# Substitutions in a minibinder against a Paracoccus phosphopantetheinyl transferase

The site on this Paracoccus protein, a member of the 4'-phosphopantetheinyl transferase family, posed a problem of mixed chemistry. Basic patches, acidic patches and aromatic side chains lay close together, so a 67-residue minibinder had to cover nonpolar surface without stranding the nearby charges. All structures and binding outcomes here were computed, and none was measured.

Target sequence: MTTRDDISLTQAIRAMLPQGVGLALCDIDAPHPPLWQGEEEAIRRAIPARIREFTAGRAAARLAMADAGLPPGLVTTAQGRAPEWPAGLSGSITHTDRVAAAIVARRQDWPGVGLDLEDARPMDHDTADLIRHPMDQVEPSLPAALAATLIFSAKEAAFKAQFPLTGLWIDYREVALRVVGDRFSVNVRGVPLTGRWRLAQGLFGTTVLIGPDQAVALR

Starting binder: DDDDRRELIRELYRYLDRNKGTDRFFRRLLDRYEDDNGDDDVFEKILYVFGQNLPFRVLIRKYRYFD

Backbone model:
């Protein structure tokens, strides 16, 4: 078995994505093009650190559009604070303290998509109690505190993928997440959603892509 | 929504009351928000600062951007 401990974060996320899904990562502290008109309303009251983070996220989103062979587009903020993607597109933006990442898909192929990045560090018991479902499980096993972080990231990715479709504010504790190997599953409104995860550069990366049949069933 | 903000602030105080080992900085920031009569700029700082820490990210998720 070949170990890929030095695989880049981009390569790890790419490995989780089907063809046609665009991906880009940006260093939050690097220079980025200015926000497009209409995008800046979301950060009108933000502190400088949040402005940099948000600007890098929108830069990553437009680079992800280019990566998918799409023209760049405006990404405003919708009701519920989710990004508002251009017509015909779905997408997800996430960030750590240093990196902003975006994925973009054609809505006809993937009506809902979610991406999450989390430092692969142990979660304390009190925090785990905020997100735990009794049926959450990880196979093969991880140390419990680290497994909790992976479960959280997977639930974040699932939540972000489904929310634009359903408007549901699902409590983490109300959904059971099952990880098997490099894949995971969760039921939302009786609809099985699936995702993938990877560990790279000290980060868990998780993705959920919701197909058209799943999107119809989520209605 | 001012009612949603008040409920969030109450929830954050409840968490801090149950978890007294948490850095006192977080409570001081909430106290500042209350002392400043719910100032919008202080609220945005709360969202950013608390959002850098996992337990608070869970509690504030409906106010944080999905980016």
């Amino acid at each position: 078995m070949t170990t890929r401990d030095d695989i880049s974060l981009t390569q790890a996320i790419r490995a989780m994505l089907p063809q046609g899904v665009g991906l880009a990562l940006c260093d939050i502290d690097a220079p980025h093009p200015p926000l497009w008109q209409g995008e800046e309303e979301a950060i009108r009251r933000a502190i400088p650190a949040r402005i940099r983070e948000f600007t890098a996220g929108r830069a990553a989103a437009r680079l992800a559009m280019a990566d998918a062979g799409l023209p760049p587009g405006l990404v405003t903020t919708a009701q519920g604070r989710a990004p508002e993607w251009p017509a015909g597109l779905s997408g997800s933006i996430t960030h750590t303290d240093r990196v902003a990442a975006a994925i973009v898909a054609r809505r006809q192929d993937w009506p809902g998509v979610g991406l999450d990045l989390e430092d692969a560090r142990p979660m304390d018991h009190d925090t785990a109690d905020l997100i735990r479902h009794p049926m959450d499980q990880v196979e093969p096993s991880l140390p419990a505190a680290l497994a909790a972080t992976l479960i959280f990231s997977a639930k974040e990715a699932a939540f972000k993928a489904q929310f634009p479709l359903t408007g549901l504010w699902i409590d983490y504790r109300e959904v059971a997440l099952r990880v098997v190997g490099d894949r995971f599953s969760v039921n939302v409104r009786g609809v099985p959603l699936t995702g993938r995860w990877r560990l790279a550069q000290g980060l868990f990366g998780t993705t959920v892509l919701i197909g058209p049949d799943q999107a119809v069933a989520l209605r | 929504d001012d009612d949603d903000r008040r409920e969030l602030i109450r929830e954050l105080y409840r968490y801090l009351d149950r978890n007294k080992g948490t850095d006192r900085f977080f409570r001081r920031l909430l106290d500042r928000y209350e002392d400043d009569n719910g100032d919008d700029d202080v609220f945005e700082k709360i969202l950013y600062v608390f959002g850098q820490n996992l337990p608070f990210r869970v509690l504030i998720r409906k106010y944080r951007y999905f980016d």

Each design was made from, and compared with, the best so far, called the reference. Target residues are labelled as such; all others belong to the binder.

## 1. L54->D + R61->P

In helix 4, L54 lay against target M123, T127 and F152, while R61 touched target Y172 and hydrogen-bonded to the backbone of target I170. What the pair did, basically, was reduce predicted binding, and it was dropped. No reliable pose emerged. Either a charge in a largely nonpolar patch or a proline within the helix could have been responsible.

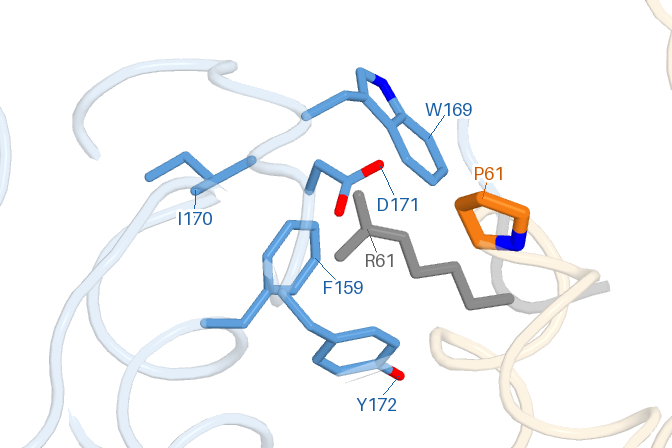
R61->P near target F159, W169, I170 and Y172, with the old side chain gray, the new one orange and target residues blue. Dashes in these pictures mark polar contacts in a single prediction; some don't hold up in repeat predictions, and the text doesn't count them.

## 2. K62->W + D67->W

K62 rested on target W169. The terminal D67 formed salt bridges with target R50 and R58, touched target F54 and I93, and made a backbone hydrogen bond to target H95. Due to these substitutions, the modelled interaction was undermined, so the start remained the reference. The binder could not be placed with confidence, perhaps because bulky tryptophan had replaced an acid suited to the arginines.

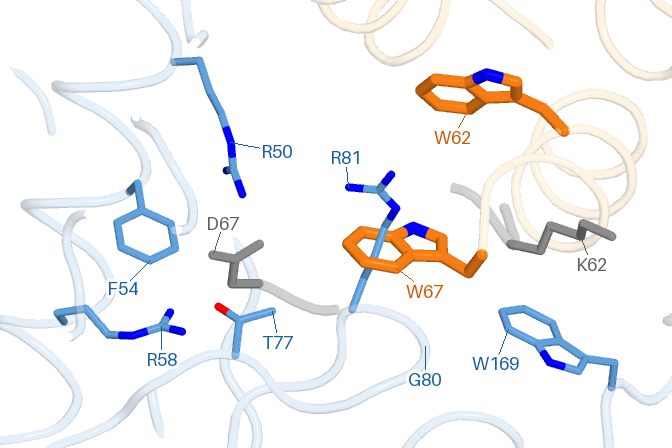
D67->W and K62->W, laid onto the earlier design's pose, with target R50, F54, R58 and W169.

## 3. N19->R + F25->R

The loop residue N19 only grazed target D126, and F25 in helix 2 had no lasting target contact. Incorporating the arginines boosted predicted affinity, and this design became the reference. R19 formed salt bridges with target D124 and D126, although Y63 lost its backbone hydrogen bond to target R81. Charge pairing was the likely benefit, but R25, still off the interface, may have helped indirectly.

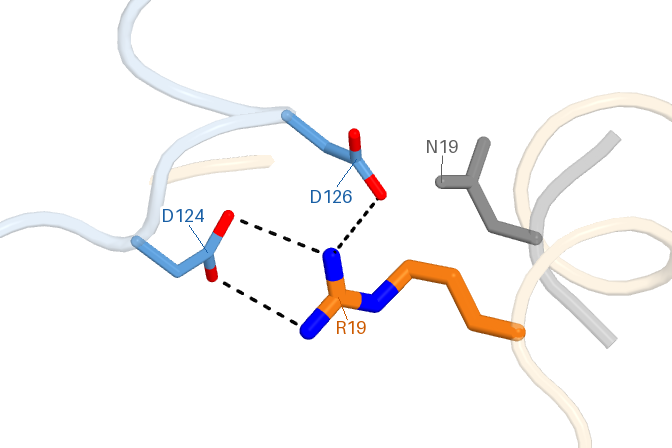
N19->R beside target D124 and D126.

## 4. K20->P + L54->I

K20 sat in a loop without a regular target partner, and L54 now touched target M123 and F152. This variant's computed binding outperformed the reference, and both substitutions were kept. I54 also reached target T127, and R57 settled against target F152. Isoleucine may have fitted the patch better, or P20, which made no persistent contact, may have stiffened its loop.

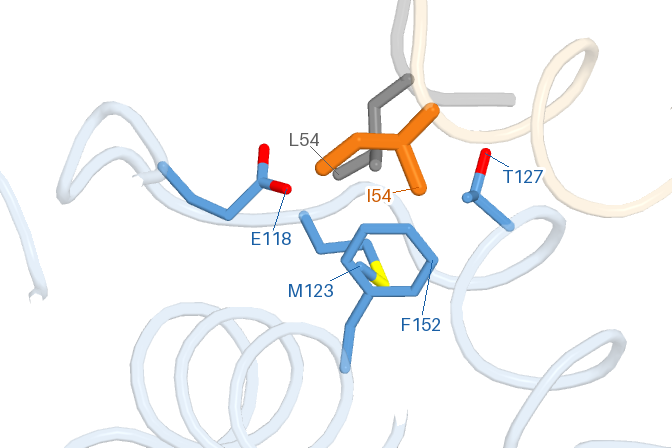
L54->I among target E118, M123, T127 and F152.

## 5. R19->L + Y48->R

R19 was paired with target D126, and Y48 in helix 3 lay across target I47, A49 and R50. The consequence was greatly weakened predicted binding, and the design was discarded. Its pose was uncertain. Leucine could not form the salt bridge, and arginine would have put positive charge beside target R50; both probably hurt.

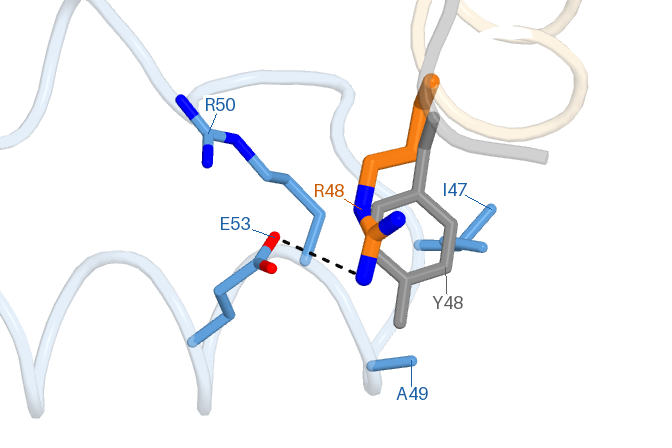
Y48->R near target I47, A49, R50 and E53.

## 6. P55->A + V58->I

In helix 4, P55 touched target T127, and V58 nestled among target L130, I131, F152 and Y172. Once the substitutions were introduced, the modelled interaction weakened, and neither was kept. Both new residues retained those partners, but I54 lost target T127. A small shift of the helix was possible, though the contacts gave little explanation.

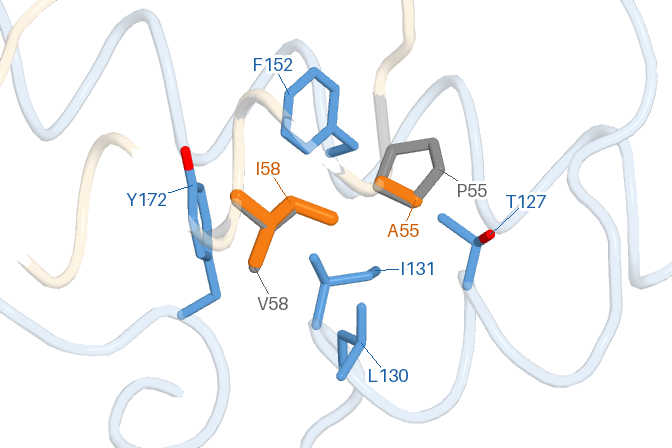
V58->I and P55->A with target T127, L130, I131, F152 and Y172.

## 7. D41->A + Y48->H

D41 in helix 3 formed a salt bridge with target R45, while Y48 covered target I47, A49 and R50. The pair's effect was to reduce predicted binding, so the reference stood. A41 scarcely reached target R45, and E44 lost contact with it too. H48 kept the tyrosine's partners, leaving the missing salt bridge as the visible cost, though the smaller ring may also have mattered.

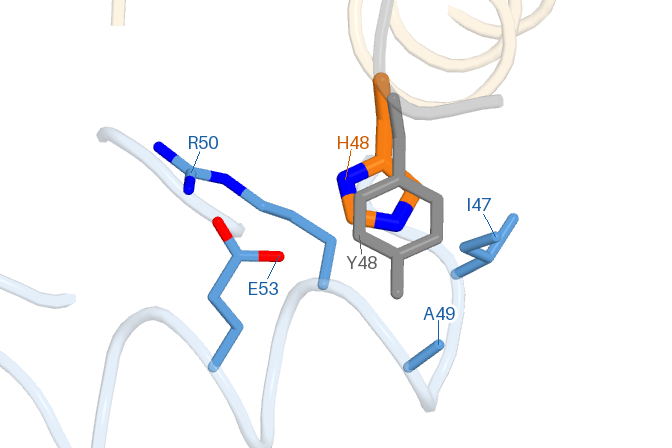
Y48->H against target I47, A49, R50 and E53.

## 8. D41->E + R61->S

D41 paired with target R45. R61 now bridged to target E156 and lay along target F159, W169 and Y172. These substitutions undermined the computed interaction and were dropped. E41 touched target R45 without a salt bridge, and S61 only brushed target W169 and Y172. R64 took over target E156 and F159, but R57 lost its bridge to target D116. Serine probably lacked both the reach and the charge for this spot.

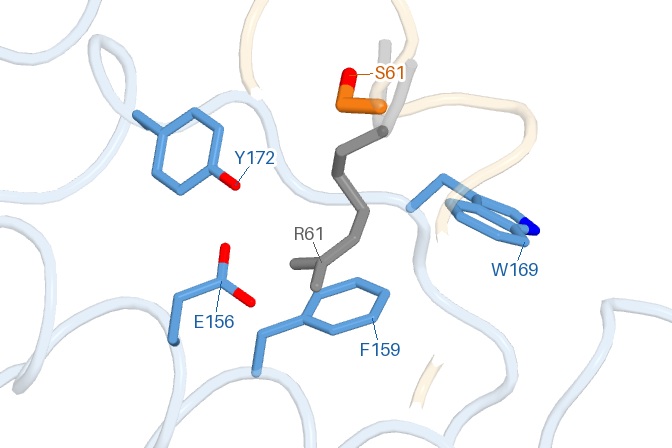
R61->S with target E156, F159, W169 and Y172.

## 9. L47->I + Y48->E

These helix 3 neighbours faced different partners: L47 met target R81, and Y48 met target I47, A49 and R50. Incorporating the pair sharply reduced predicted affinity, and it was not retained. The binder's I47 had no stable contact, while E48 moved to target A46 and the backbone of target I47. D40 and E44 both lost target R45, suggesting that without the aromatic ring the helix sat differently.

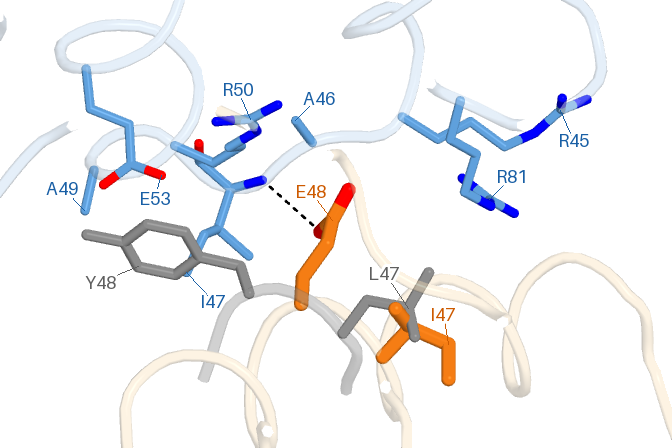
Y48->E and L47->I near target R45, I47, A49, R50 and R81.

## 10. D41->L + L47->F

D41 supplied a salt bridge to target R45, and L47 leaned on target R81. The variant's modelled binding underperformed the reference, which stayed in place. L41 and F47 touched the same arginines, but the bridge was gone. Alanine, glutamate and leucine had now all lost it, hinting that position 41 needed aspartate's length as well as its charge, although none was tested alone.

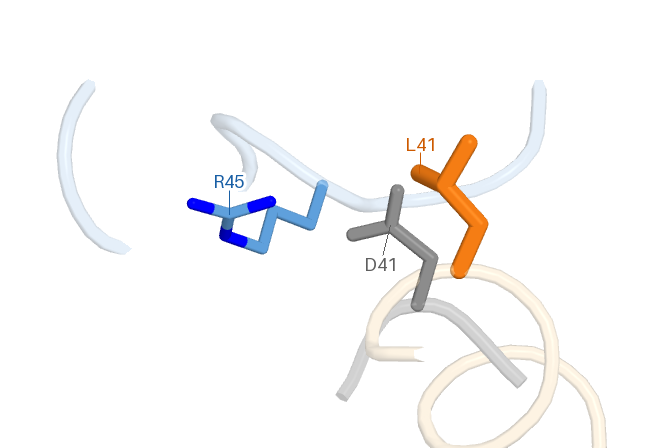
D41->L beside target R45.

## 11. K45->Q + F66->E

K45 in helix 3 touched target I47. F66, in the tail, lay among target G80, R81, A82, F159, F163 and W169, with a backbone hydrogen bond to target G80. The predicted consequence was weakened binding, and the pair was set aside. Q45 kept its contact, but E66 left the aromatic pocket for salt bridges with target R50 and R58. These apparently did not repay the lost nonpolar burial.

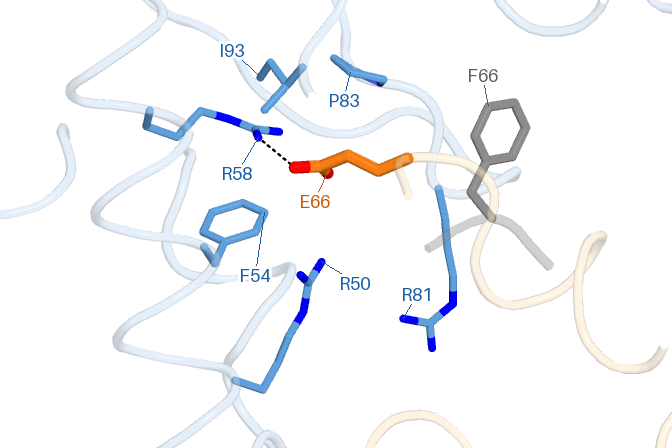
F66->E with target R50, F54, R58, R81 and P83, the old binder laid onto the new pose.

## 12. V58->I + F66->L

V58 occupied the patch around target L130 and F152, and F66 the pocket lined by target F159, F163 and W169. With these substitutions, the computed interaction persisted essentially unaltered, and the reference was unchanged. Both residues kept their partners; L66 added a backbone hydrogen bond to target R81, while I54 again lost target T127. Similar nonpolar side chains seemed tolerated, making P55->A the likelier liability in design 6.

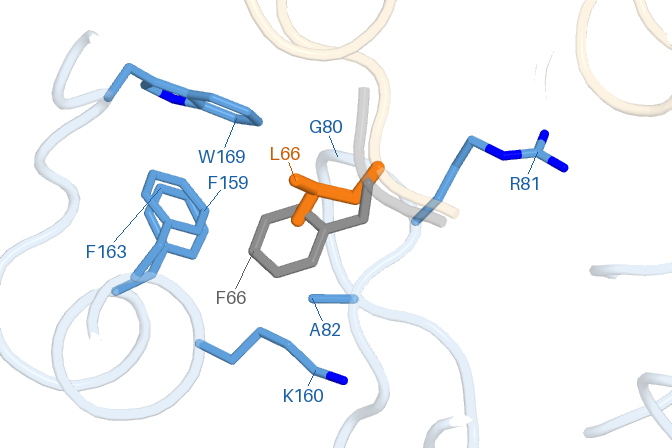
F66->L among target G80, R81, A82, F159, F163 and W169.

## 13. Y48->H + F66->L

Y48 covered target I47, A49 and R50, and F66 filled the aromatic pocket. Together, the substitutions reduced predicted binding and were not adopted. H48 held the same partners and L66 behaved as in design 12, but D40 lost its salt bridge to target R45. Since L66 had been tolerated there, histidine was the likelier cause, perhaps offering too little ring surface.

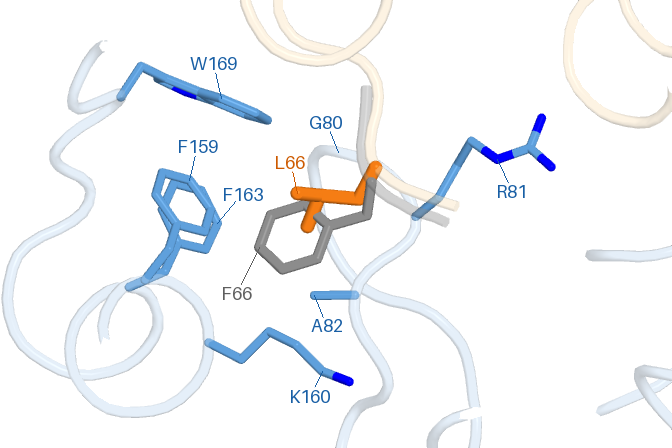
F66->L with target R81, A82, F159, F163 and W169.

## 14. K45->E + Q52->K

Along helix 3, K45 contacted target I47 and Q52 just reached target E53. Due to this pair, the modelled interaction was reinforced, giving a new reference. K52 formed a salt bridge with target E53, and E45 still touched target I47. The bridge was a plausible source of the gain, though an acid at 45 may also have suited the basic surroundings.

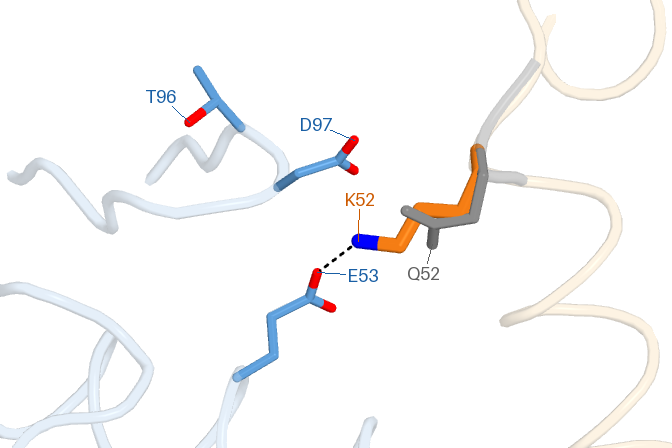
Q52->K near target E53, T96 and D97.

## 15. Y15->N + R64->I

Y15 in helix 1 skimmed target T127 and L130, and R64 in the tail rested on target W169. Incorporating these substitutions did not appreciably alter predicted affinity, and they were not carried forward. N15 made no regular contact and I64 only grazed target R81. R57 lost its bridge to target D116, but new contacts, including R61 to the backbone of target I170 and K62 to target W169, may have compensated.

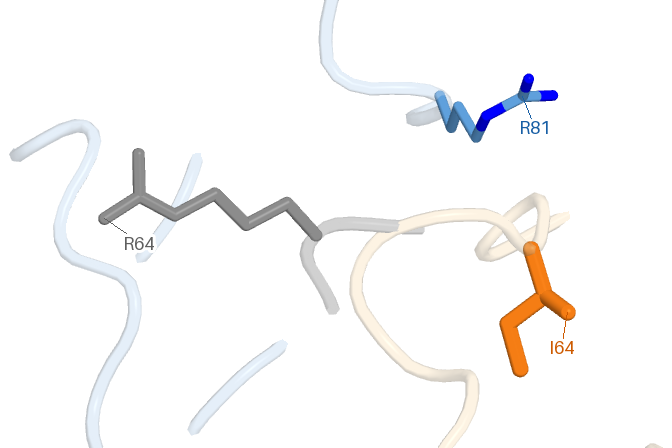
R64->I near target R81, the old binder laid onto the new pose.

## 16. Y65->P + F66->L

Y65 made only glancing contact with target G80 and W169, while F66 sat in the pocket, its backbone bonded to target G80. The variant's computed binding outperformed the reference and replaced it. P65 lay against target R50 and R81. L66 touched target A82, F159 and F163, and its backbone now paired with that of target R81. Y63 regained its hydrogen bond to target R81, though R61 lost target E156. Because L66 had brought no gain in earlier pairings, proline may have helped by shaping the tail, alone or together with leucine.

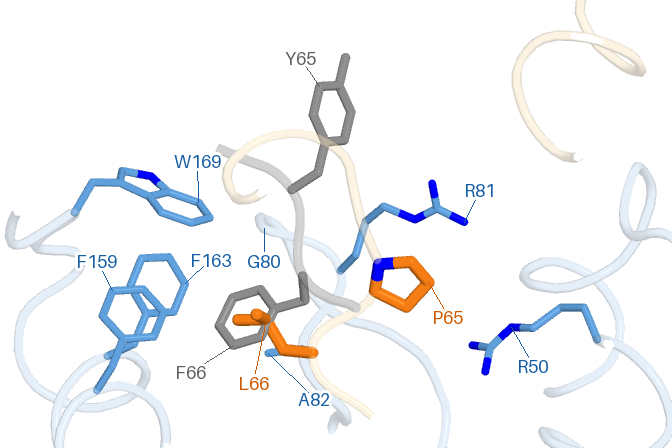
F66->L and Y65->P with target R50, R81, A82, F159 and F163.

## 17. R19->K + L47->F

R19 bridged to target D124 and D126, and L47 was now only marginally in contact with target R81. The consequence was much weaker predicted binding, so the pair was dropped. K19 preserved the salt bridges, and F47 found no consistent partner. The contacts did not explain so large a loss, although F47 had also appeared in the weaker design 10.

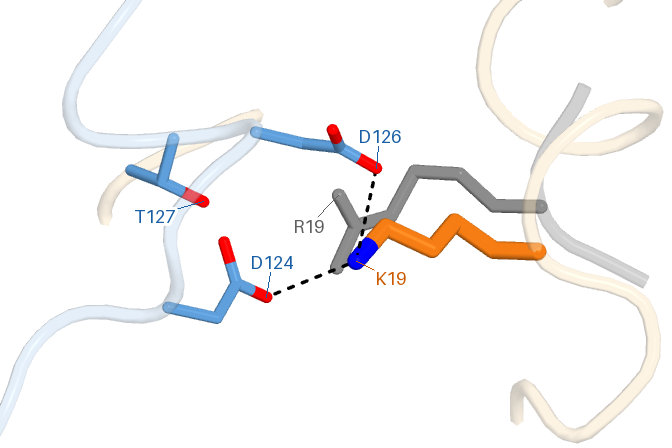
R19->K beside target D124, D126 and T127.

## 18. L47->Y + Y63->E

L47 lightly touched target R81, to which Y63, at the end of helix 4, made a backbone hydrogen bond. Once these substitutions were introduced, the modelled interaction weakened severely, and the reference was retained. No dependable pose was found. A ring at 47 or the loss of one at 63 may have disturbed the binder's own packing.

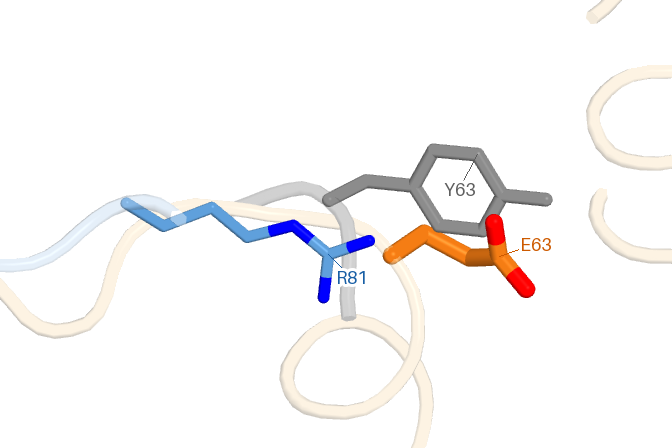
Y63->E near target R81.

## What this target wants from a binder

The best was design 16, carrying N19->R + K20->P + F25->R + K45->E + Q52->K + L54->I + Y65->P + F66->L. Its predicted binding was far better than the start's, with a confidently modelled interface.

Final binder: DDDDRRELIRELYRYLDRRPGTDRRFRRLLDRYEDDNGDDDVFEEILYVFGKNIPFRVLIRKYRPLD

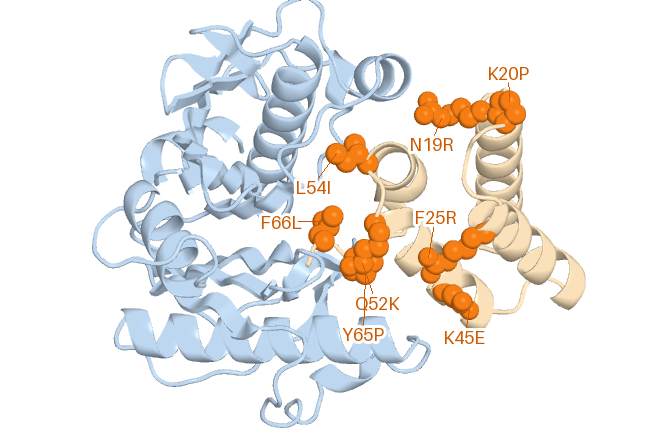
The whole final complex, with the target pale blue, the binder pale orange and side chains that differ from the start as orange spheres.

Substitutions came in pairs, so individual preferences remained inferences. The predictions favored nonpolar side chains at the centre: I54 and V58 against the patch around target F152, with P55 alongside, and leucine or phenylalanine at 66 against target F159 and F163. They also favored tyrosine at 48, over target I47, A49 and R50, and proline at 65 to accompany L66.

Around these, they favored matched charges. D40 and D41 faced target R45, E44 faced target R81, and D67 faced target R50 and R58. R19 met target D124 and D126, K52 met target E53, and R57 met target D116, E118 and E156. R61 lay along the target's aromatic rings and bonded to the backbone of target I170.

The predictions argued against acids at 54 or 66, proline or serine at 61, and tryptophans at 62 and 67. Every design that replaced R19, D41, L47 or Y48 was also predicted to bind less well, even when the new side chain was chemically similar.